Scientist: The target is a siderophore-interacting protein from Hyphomicrobiales, possibly just one domain of it. An 88-residue minibinder is the starting point.
Target: MGDRLGLTNPEGRFQLPENTEWIFLFADFTGLPAVGRILEELPTGYRVTAHVEVPHCSDRQVLHSAAELDLNWHESYGHGDRPTRLLDIARAVTLPDGPGYIWIAGEVTAASEARKHFRDDLGFDKERLTSVGYWIEGQARG
Starting binder: RSVVLKVDELMFGARGLPLVVRAFGRLAEYAFGAEYEPRLEDLRLVARRPRATLEREVEIDGRRYVATVSSFERDGEPYLELRLRELR

This is the structural model for those sequences.
Amino acid sequence: MGDRLGLTNPEGRFQLPENTEWIFLFADFTGLPAVGRILEELPTGYRVTAHVEVPHCSDRQVLHSAAELDLNWHESYGHGDRPTRLLDIARAVTLPDGPGYIWIAGEVTAASEARKHFRDDLGFDKERLTSVGYWIEGQARG
Amino acid sequence: RSVVLKVDELMFGARGLPLVVRAFGRLAEYAFGAEYEPRLEDLRLVARRPRATLEREVEIDGRRYVATVSSFERDGEPYLELRLRELR
């Protein structure tokens, strides 16, 4: 029995399965740093579609990637009825044919519900589907 | 009150911490009604340490606050926290 504290959490990490032809990234503003890092590290040869929600158009960033990037910005419209539109954004897309990878990051409930949409409503392979919760709405309000 | 963000290694890309600063600002506006971005230099000191805290006195819209940026772990997961406490 070891004395390892580390622990870690490999869930939520970006790890491309073999034979991946396309990548979809979904993130709210808390996931934007991660999206930026993922895009910077992807090599040439991948097709990536990113959907990123930000509170205001001035929050958009110039993102760099060696991959073929289709970047789509969405605005969360400040403090509207919902803290994030991540689930609505996920439900609005049409996935490409062929083997892909979907990575979703943001408010924990919204990211989980988006993952369930792809898995349960669209039948997407759970081994190619990752979600990460970066914040929890109630907790952010103290 | 506070705003808490889970940390992972993806935050440390070439643009990581500046975007984290921005994200905290928007979460603070959502949670407190007062937009405040922690200083990038403070996040650099705190972000890769398992338990660190920095405080600064700041003024937001004419009111005085102590802004606290800290790192901590909860159930083995690392987090960053921004707190604002109004001074009397």
How does the binder sit on it?

Colleague: Strand 1 and helix 1 of the binder, with the loop between them, make most of the modelled interface. On strand 1, K6 pairs backbone to backbone with the target's Y134. In the loop, D8 hydrogen-bonds to Y134, and L10 nestles against the target's A34, R37, I38 and W103. Along helix 1, L19 and L27 cover a greasy patch around the target's F29, T30 and P33, R22 and R26 form salt bridges with D59, and Y30 reaches P83, W135 and E137. Structures and outcomes alike are computed here; no experiment confirms them.

Scientist: Tighter or looser binding after M to Y at position 11, in that loop, together with Y to N at position 30, on helix 1?

Colleague: Looser, by a large predicted margin, so the parent sequence stays. Y11 gains contacts with the target's P33 and A34 and a hydrogen bond to the backbone of T30. But N30 loses everything Y30 touched, and D8 loses its hydrogen bond to Y134. Small, polar N probably cannot replace a broad aromatic ring, though the pair doesn't show which replacement does the harm.

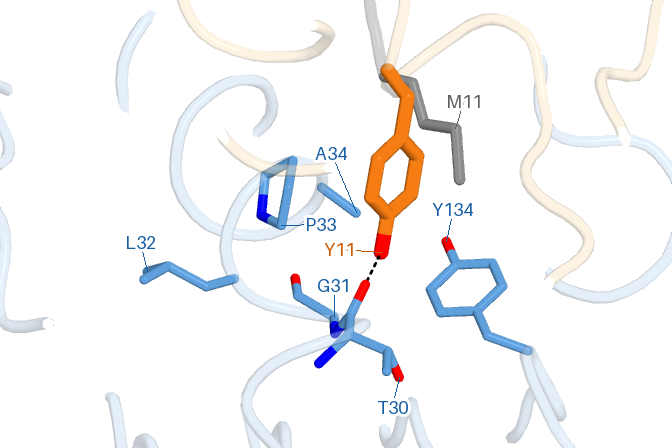
M to Y at position 11, with the old side chain in gray, the new one in orange and target residues, including T30, P33, A34 and Y134, in blue. The close-ups each come from a single predicted structure, whose polar contacts are dashed; the text goes by what most predictions agree on, which may be fewer bonds.

Scientist: Would you be so kind as to tell me whether the mutant with V to F at position 3, on strand 1, and R to N at position 22, on helix 1, binds more tightly or more loosely than the parent sequence?

Colleague: More tightly, with a large predicted gain, so both replacements carry forward. V3 only grazes the target's A140, while F3 grazes I136, E137 and G138. N22 gives up the salt bridge with D59 and rests on F29. Next door, V4 gains a backbone pairing with I136. The larger aromatic F may help settle the strand, but the two replacements aren't separated here.

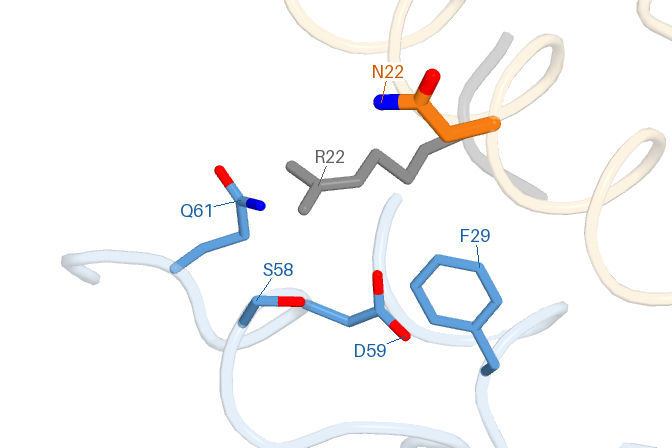
R to N at position 22, with the target's F29, S58, D59 and Q61.

Scientist: True or false: relative to the parent sequence, F to M at position 12, in the loop, would favor binding to the target.

Colleague: False; it is predicted to disfavor binding strongly, and F12 stays. F12 merely brushes the target's R37, M12 holds no lasting contact, and L19 loses its touch on Q61. Changes that small don't explain so large a loss.

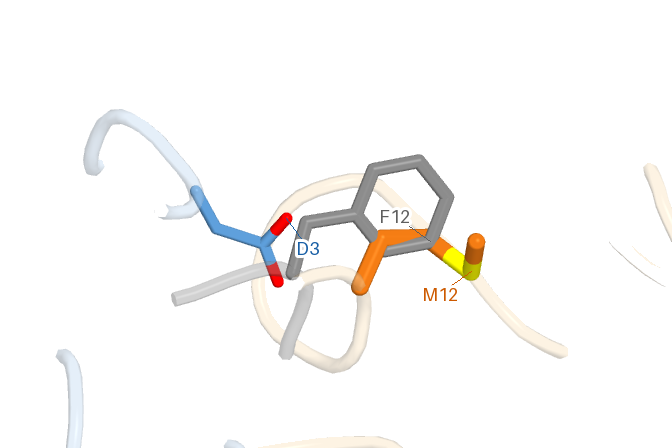
F to M at position 12, with the target's D3.

Scientist: Tighter or looser with R to I at position 26 and A to G at position 31, both on helix 1?

Colleague: Looser, and by a wide margin in the prediction; the parent sequence stands. R26 lies against the target's F29, P55 and H56, hydrogen-bonds to H56 and forms a salt bridge with D59. A31 only grazes E137. In the mutant, neither position is placed with confidence. I has no charge to offer D59, which may matter, but the A31 change is mixed in.

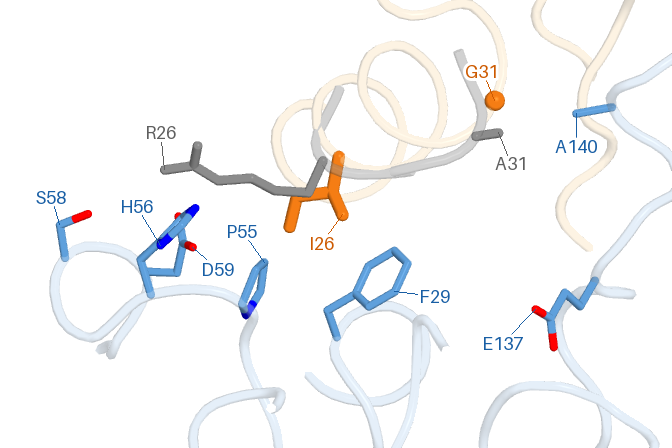
R to I at position 26 and A to G at position 31, with target residues including F29, P55, H56, D59 and E137.

Scientist: And would you tell me whether V to L at position 4, on strand 1, with M to A at position 11, in the loop, binds more tightly or more loosely than the parent sequence?

Colleague: More loosely, unfortunately, and the predicted drop is large, so neither is kept. V4 pairs through its backbone with the target's I136, and M11 covers P33, A34 and Y134. The model places neither new residue reliably. A is much smaller than M and likely covers less of that greasy surface, though the pair leaves the blame open.

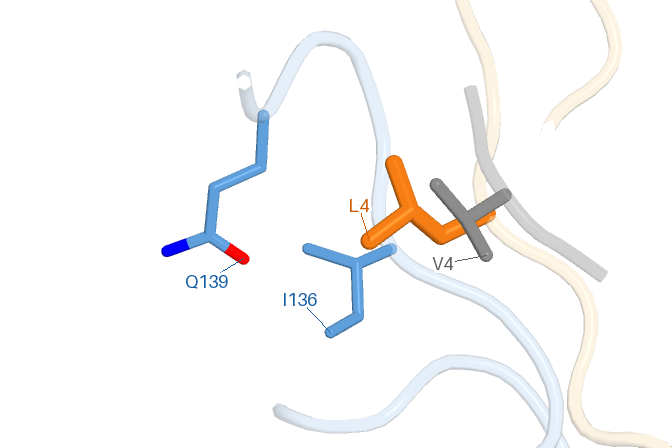
V to L at position 4, with the target's I136 and Q139.

Scientist: True or false: L to Y at position 10, in the loop, plus R to V at position 85, on strand 4, would favor binding.

Colleague: False; the computed effect is strongly unfavorable, and the parent sequence is unchanged. Y10 still touches the target's A34 and R37 but loses I38 and the backbone hydrogen bond to R37. V85 loses R85's contact with A140. Bulkier, more polar Y may suit this greasy spot less well than L, but R85 changes too.

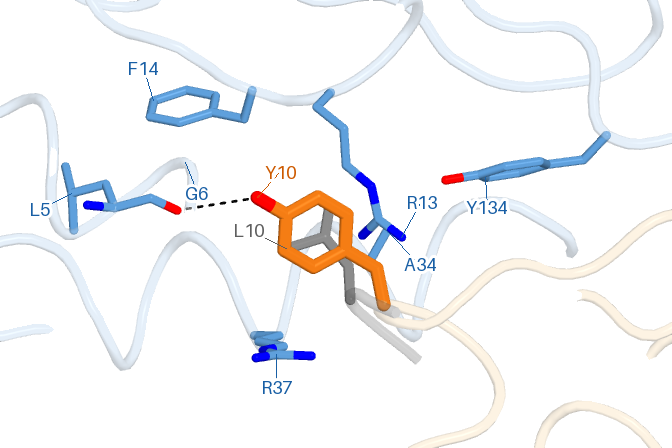
L to Y at position 10, with target residues including A34, R37 and Y134.

Scientist: Tighter or looser after R to Q at position 1, at the start of the chain?

Colleague: Looser, with a large predicted loss from this single replacement, so R1 stays. R1 forms a salt bridge with the target's E137, whereas Q1 has no dependable placement. Q is neutral, so it cannot restore that charge pairing, which probably contributes.

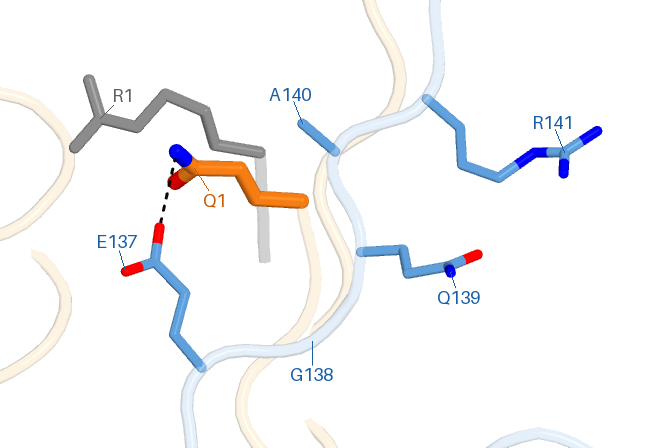
R to Q at position 1, with target residues including E137, G138 and Q139.

Scientist: Does the mutant with V to I at position 4, on strand 1, and L to M at position 27, on helix 1, bind more tightly or more loosely than the parent sequence?

Colleague: More loosely, again by a large predicted margin; both replacements are dropped. V4 has its backbone pairing with I136, and L27 sits on the target's T30 and W135. Neither new side chain settles into a trustworthy position. Both replacements are greasy for greasy, so chemistry alone doesn't explain the loss.

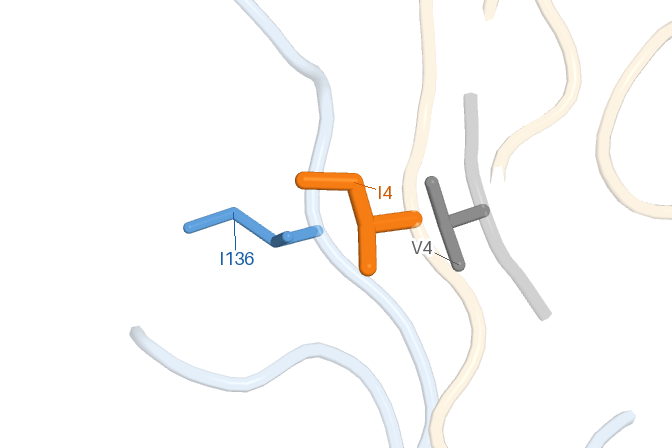
V to I at position 4, with the target's I136.

Scientist: True or false: K to F at position 6, on strand 1, would favor binding relative to the parent sequence.

Colleague: True, by a plain predicted margin, and F6 carries forward. K6 and F6 show the same contacts: backbone pairing with the target's Y134 and side-chain contact with that residue. An aromatic F probably suits the ring of Y134 better than a charged K.

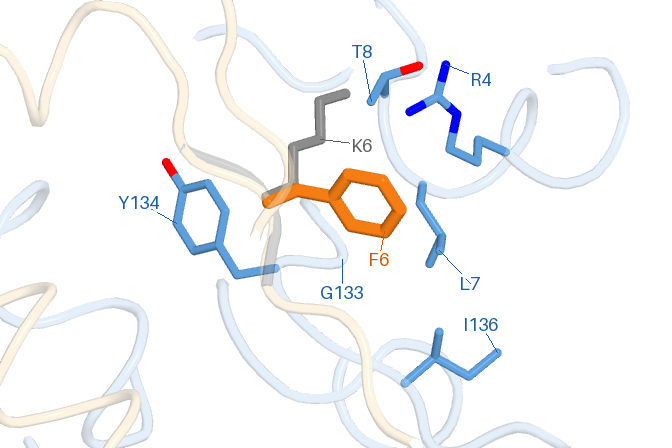
K to F at position 6, with target residues including L7, G133, Y134 and I136.

Scientist: Tighter or looser with L to E at position 10, in the loop, and E to A at position 77, on strand 4?

Colleague: Looser, by a large computed margin, so the parent sequence holds. E10 gains a salt bridge with the target's R37 but loses contact with I38 and the backbone hydrogen bond to R37. A77 loses only E77's faint touch on R13. A charged side chain likely fits poorly where L meets greasy residues, even with R37 nearby.

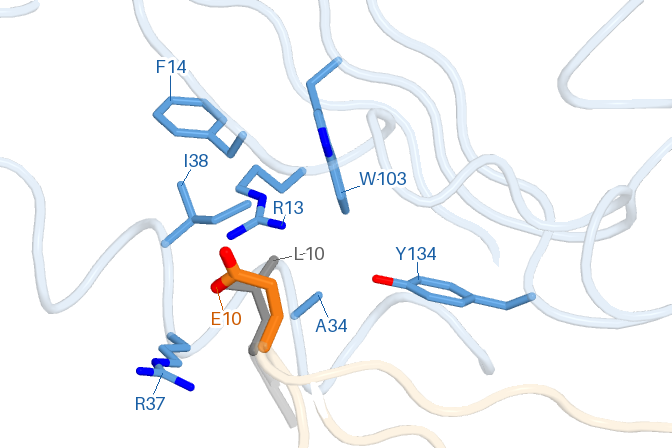
L to E at position 10, with target residues including A34, R37, I38 and W103.

Scientist: How about R to T at position 26, on helix 1, with E to A at position 81, on strand 4: more tightly or more loosely bound than the parent sequence?

Colleague: More loosely, with a large predicted loss; neither is adopted. T26 still meets the target's F29 and P55 but has no salt bridge with D59. Nearby, L19 loses Q61 and V20 loses P33. Position 81 has no steady target contact either way. Short, uncharged T probably offers too little here.

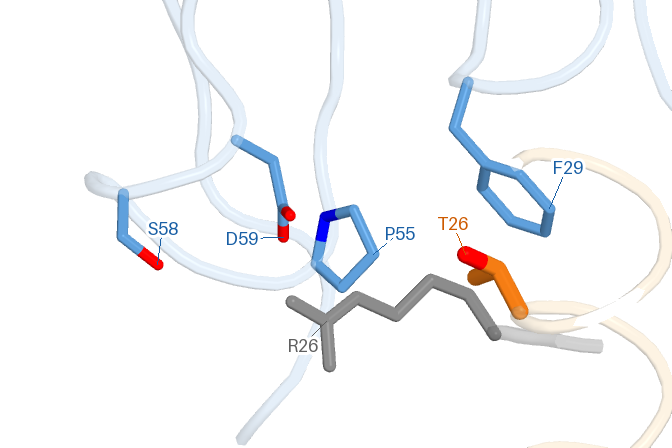
R to T at position 26, with the target's F29, P55, S58 and D59.

Scientist: True or false: F to K at position 6, on strand 1, with R to Q at position 15, on helix 1, would favor binding.

Colleague: False; it is expected to disfavor binding strongly, so F6 and R15 remain. K6 keeps the listed contacts with Y134, while Q15 loses R15's salt bridge with the target's E40 and only skims V62. Losing the aromatic F and the positive charge may both hurt, but the shares can't be told apart.

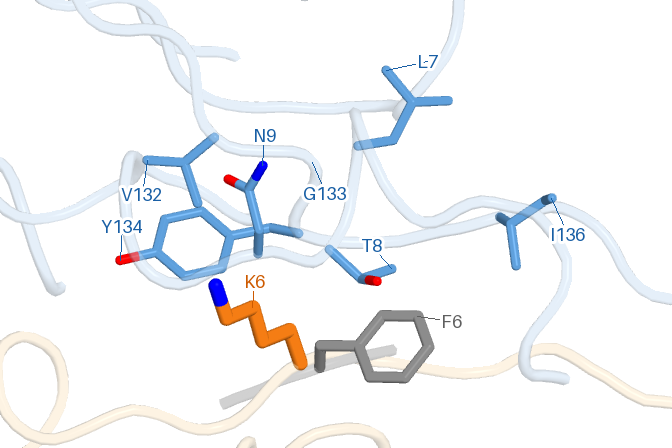
F to K at position 6, with target residues including L7, G133, Y134 and I136.

Scientist: Tighter or looser after R to W at position 26, on helix 1?

Colleague: Neither, really; predicted binding is about the same, and the parent sequence keeps R26. W26 gives up the salt bridge with D59, keeps F29 and P55, and adds the target's W135. Its large aromatic surface plausibly makes up for the missing charge.

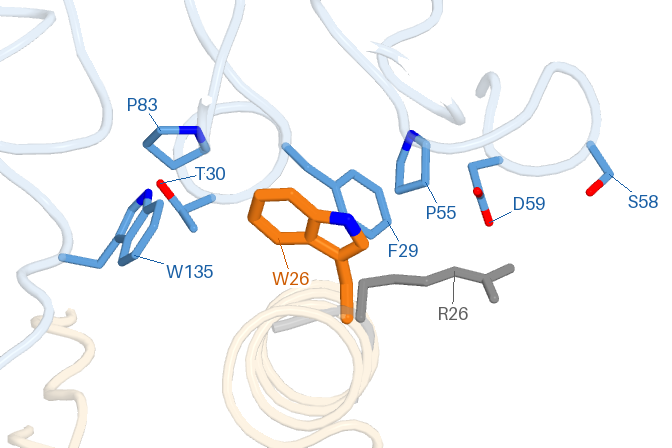
R to W at position 26, with target residues including F29, P55, D59 and W135.

Scientist: And V to T at position 4, on strand 1, with N to R at position 22, on helix 1: does that mutant bind more tightly or more loosely?

Colleague: More tightly, by a plain predicted margin, so both carry forward. The backbone pairing with I136 survives at position 4, and position 22 still rests on the target's F29. R26 gains a hydrogen bond to H56. A positive charge at 22 may suit the nearby acidic D59, but the replacements come as a pair.

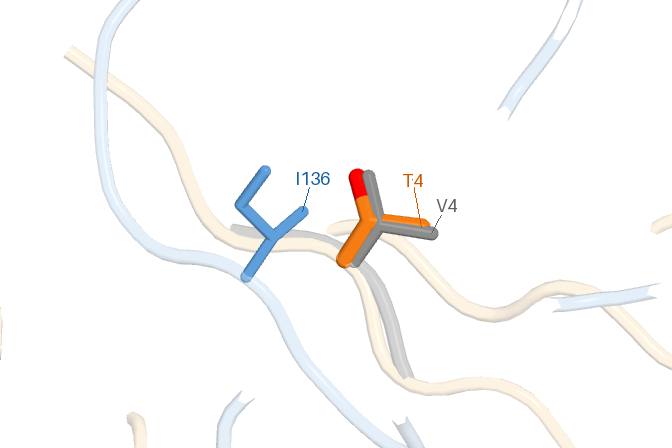
V to T at position 4, with the target's I136.

Scientist: True or false: D to F at position 8, in the loop, and Y to K at position 30, on helix 1, would favor binding.

Colleague: False; the prediction is plainly worse, and the parent sequence stays. F8 loses D8's hydrogen bond to Y134 but touches the target's E11, V132 and Y134. K30 keeps P83 and loses W135. K lacks the aromatic ring that Y offers W135, a likely part of the cost, though D8 changes too.

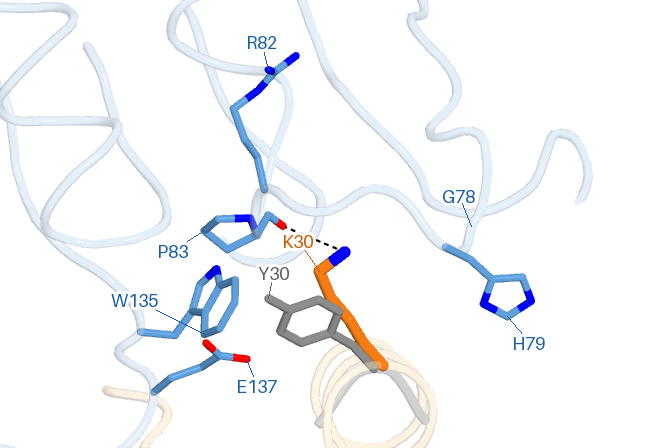
Y to K at position 30, with target residues including P83, W135 and E137.

Scientist: Tighter or looser with R to H at position 1 and S to L at position 2, at the start of the chain?

Colleague: Neither; the two are predicted to bind about equally, and the parent sequence is kept. In this parent, R1 has no steady target contact, and H1 has none either. L2 keeps S2's backbone pairing with the target's G138 and adds contact with Q139. With no salt bridge at position 1 to lose, little change seems reasonable.

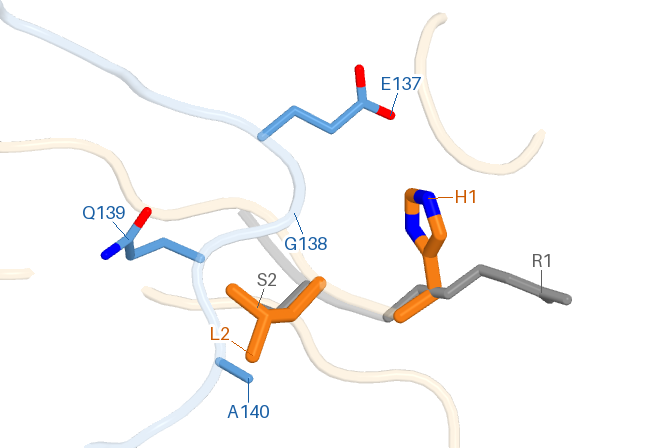
R to H at position 1 and S to L at position 2, with the target's E137, G138, Q139 and A140.

Scientist: Does R to K at position 15, on helix 1, bind more tightly or more loosely than the parent sequence?

Colleague: Neither; it is predicted to bind about as well, so R15 stays. R15 grazes the target's E40 and V62, while K15 forms a salt bridge with E40. Both carry a positive charge, which probably explains why the swap is tolerated.

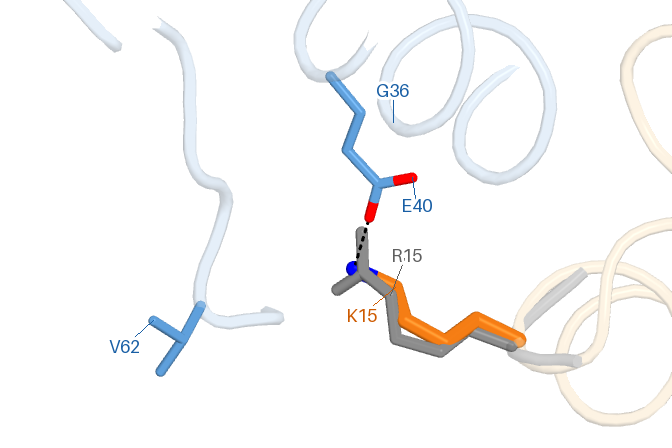
R to K at position 15, with the target's G36, E40 and V62.

Scientist: True or false: T to V at position 4, on strand 1, would favor binding relative to the parent sequence.

Colleague: False; binding is predicted to be essentially unaffected, and T4 stays. Both residues pair through the backbone with I136, so the side chain seems to matter little between these two. It also suggests that the earlier gain from T4 and R22 together owes more to R22.

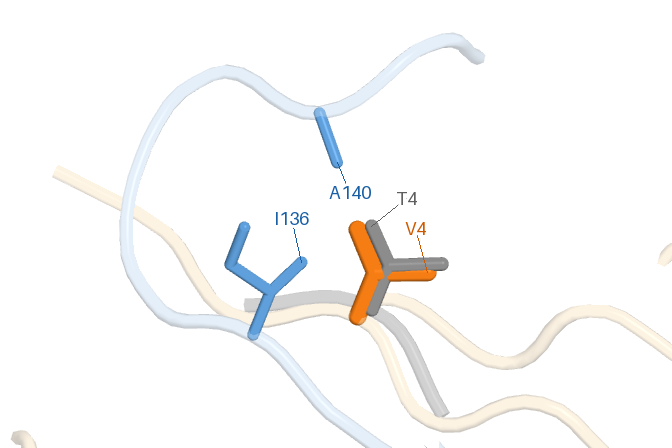
T to V at position 4, with the target's I136 and A140.

Scientist: Which design comes out best overall, then?

Colleague: The current parent sequence, predicted to bind far better than the start. It differs from the start only in F3, T4 and F6, since R22 is back in place.
Final binder: RSFTLFVDELMFGARGLPLVVRAFGRLAEYAFGAEYEPRLEDLRLVARRPRATLEREVEIDGRRYVATVSSFERDGEPYLELRLRELR

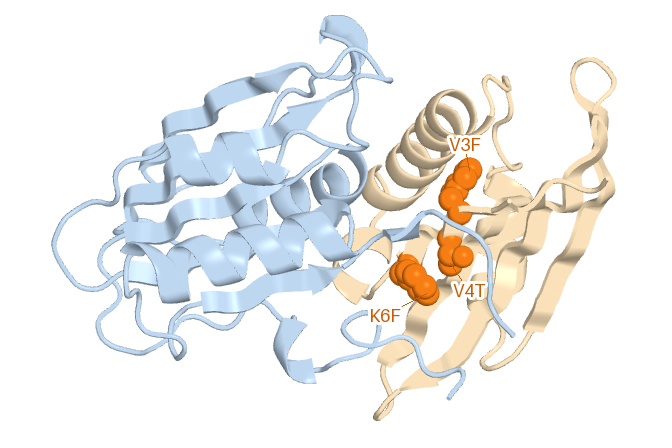
The whole final complex, with the target in pale blue, the binder in pale orange and the side chains that differ from the start as orange spheres.

Scientist: So what does this target want from a binder?

Colleague: The predictions favor a first strand whose positions 2, 4 and 6 pair by backbone with the target's G138, I136 and Y134. F at 6 is the best-supported choice, as it helps on its own. F at 3 comes with a large gain, but never alone. At 4, V and T are equivalent, while L and I appear only in losing pairs.

In the loop, they favor D8 beside Y134 and greasy L10 and M11 over A34 and its neighbors. Y or E at 10, and Y or A at 11, all sit in losing pairs. F12 is worth keeping, although its contacts don't say why.

On helix 1, position 15 favors a positive charge, R or K, near E40. R22 looks better than N. Position 26 accepts R or W, while the smaller, uncharged I and T fare badly in pairs. L27 and aromatic Y30 cover W135, and losing that ring coincides with weaker predicted binding both times. Position 1 stays open: Q alone hurts in one parent, yet H beside L2 is harmless in a later one. Above all, avoid trading greasy or aromatic contacts for small or polar side chains, even when a new salt bridge appears in return, as with E10.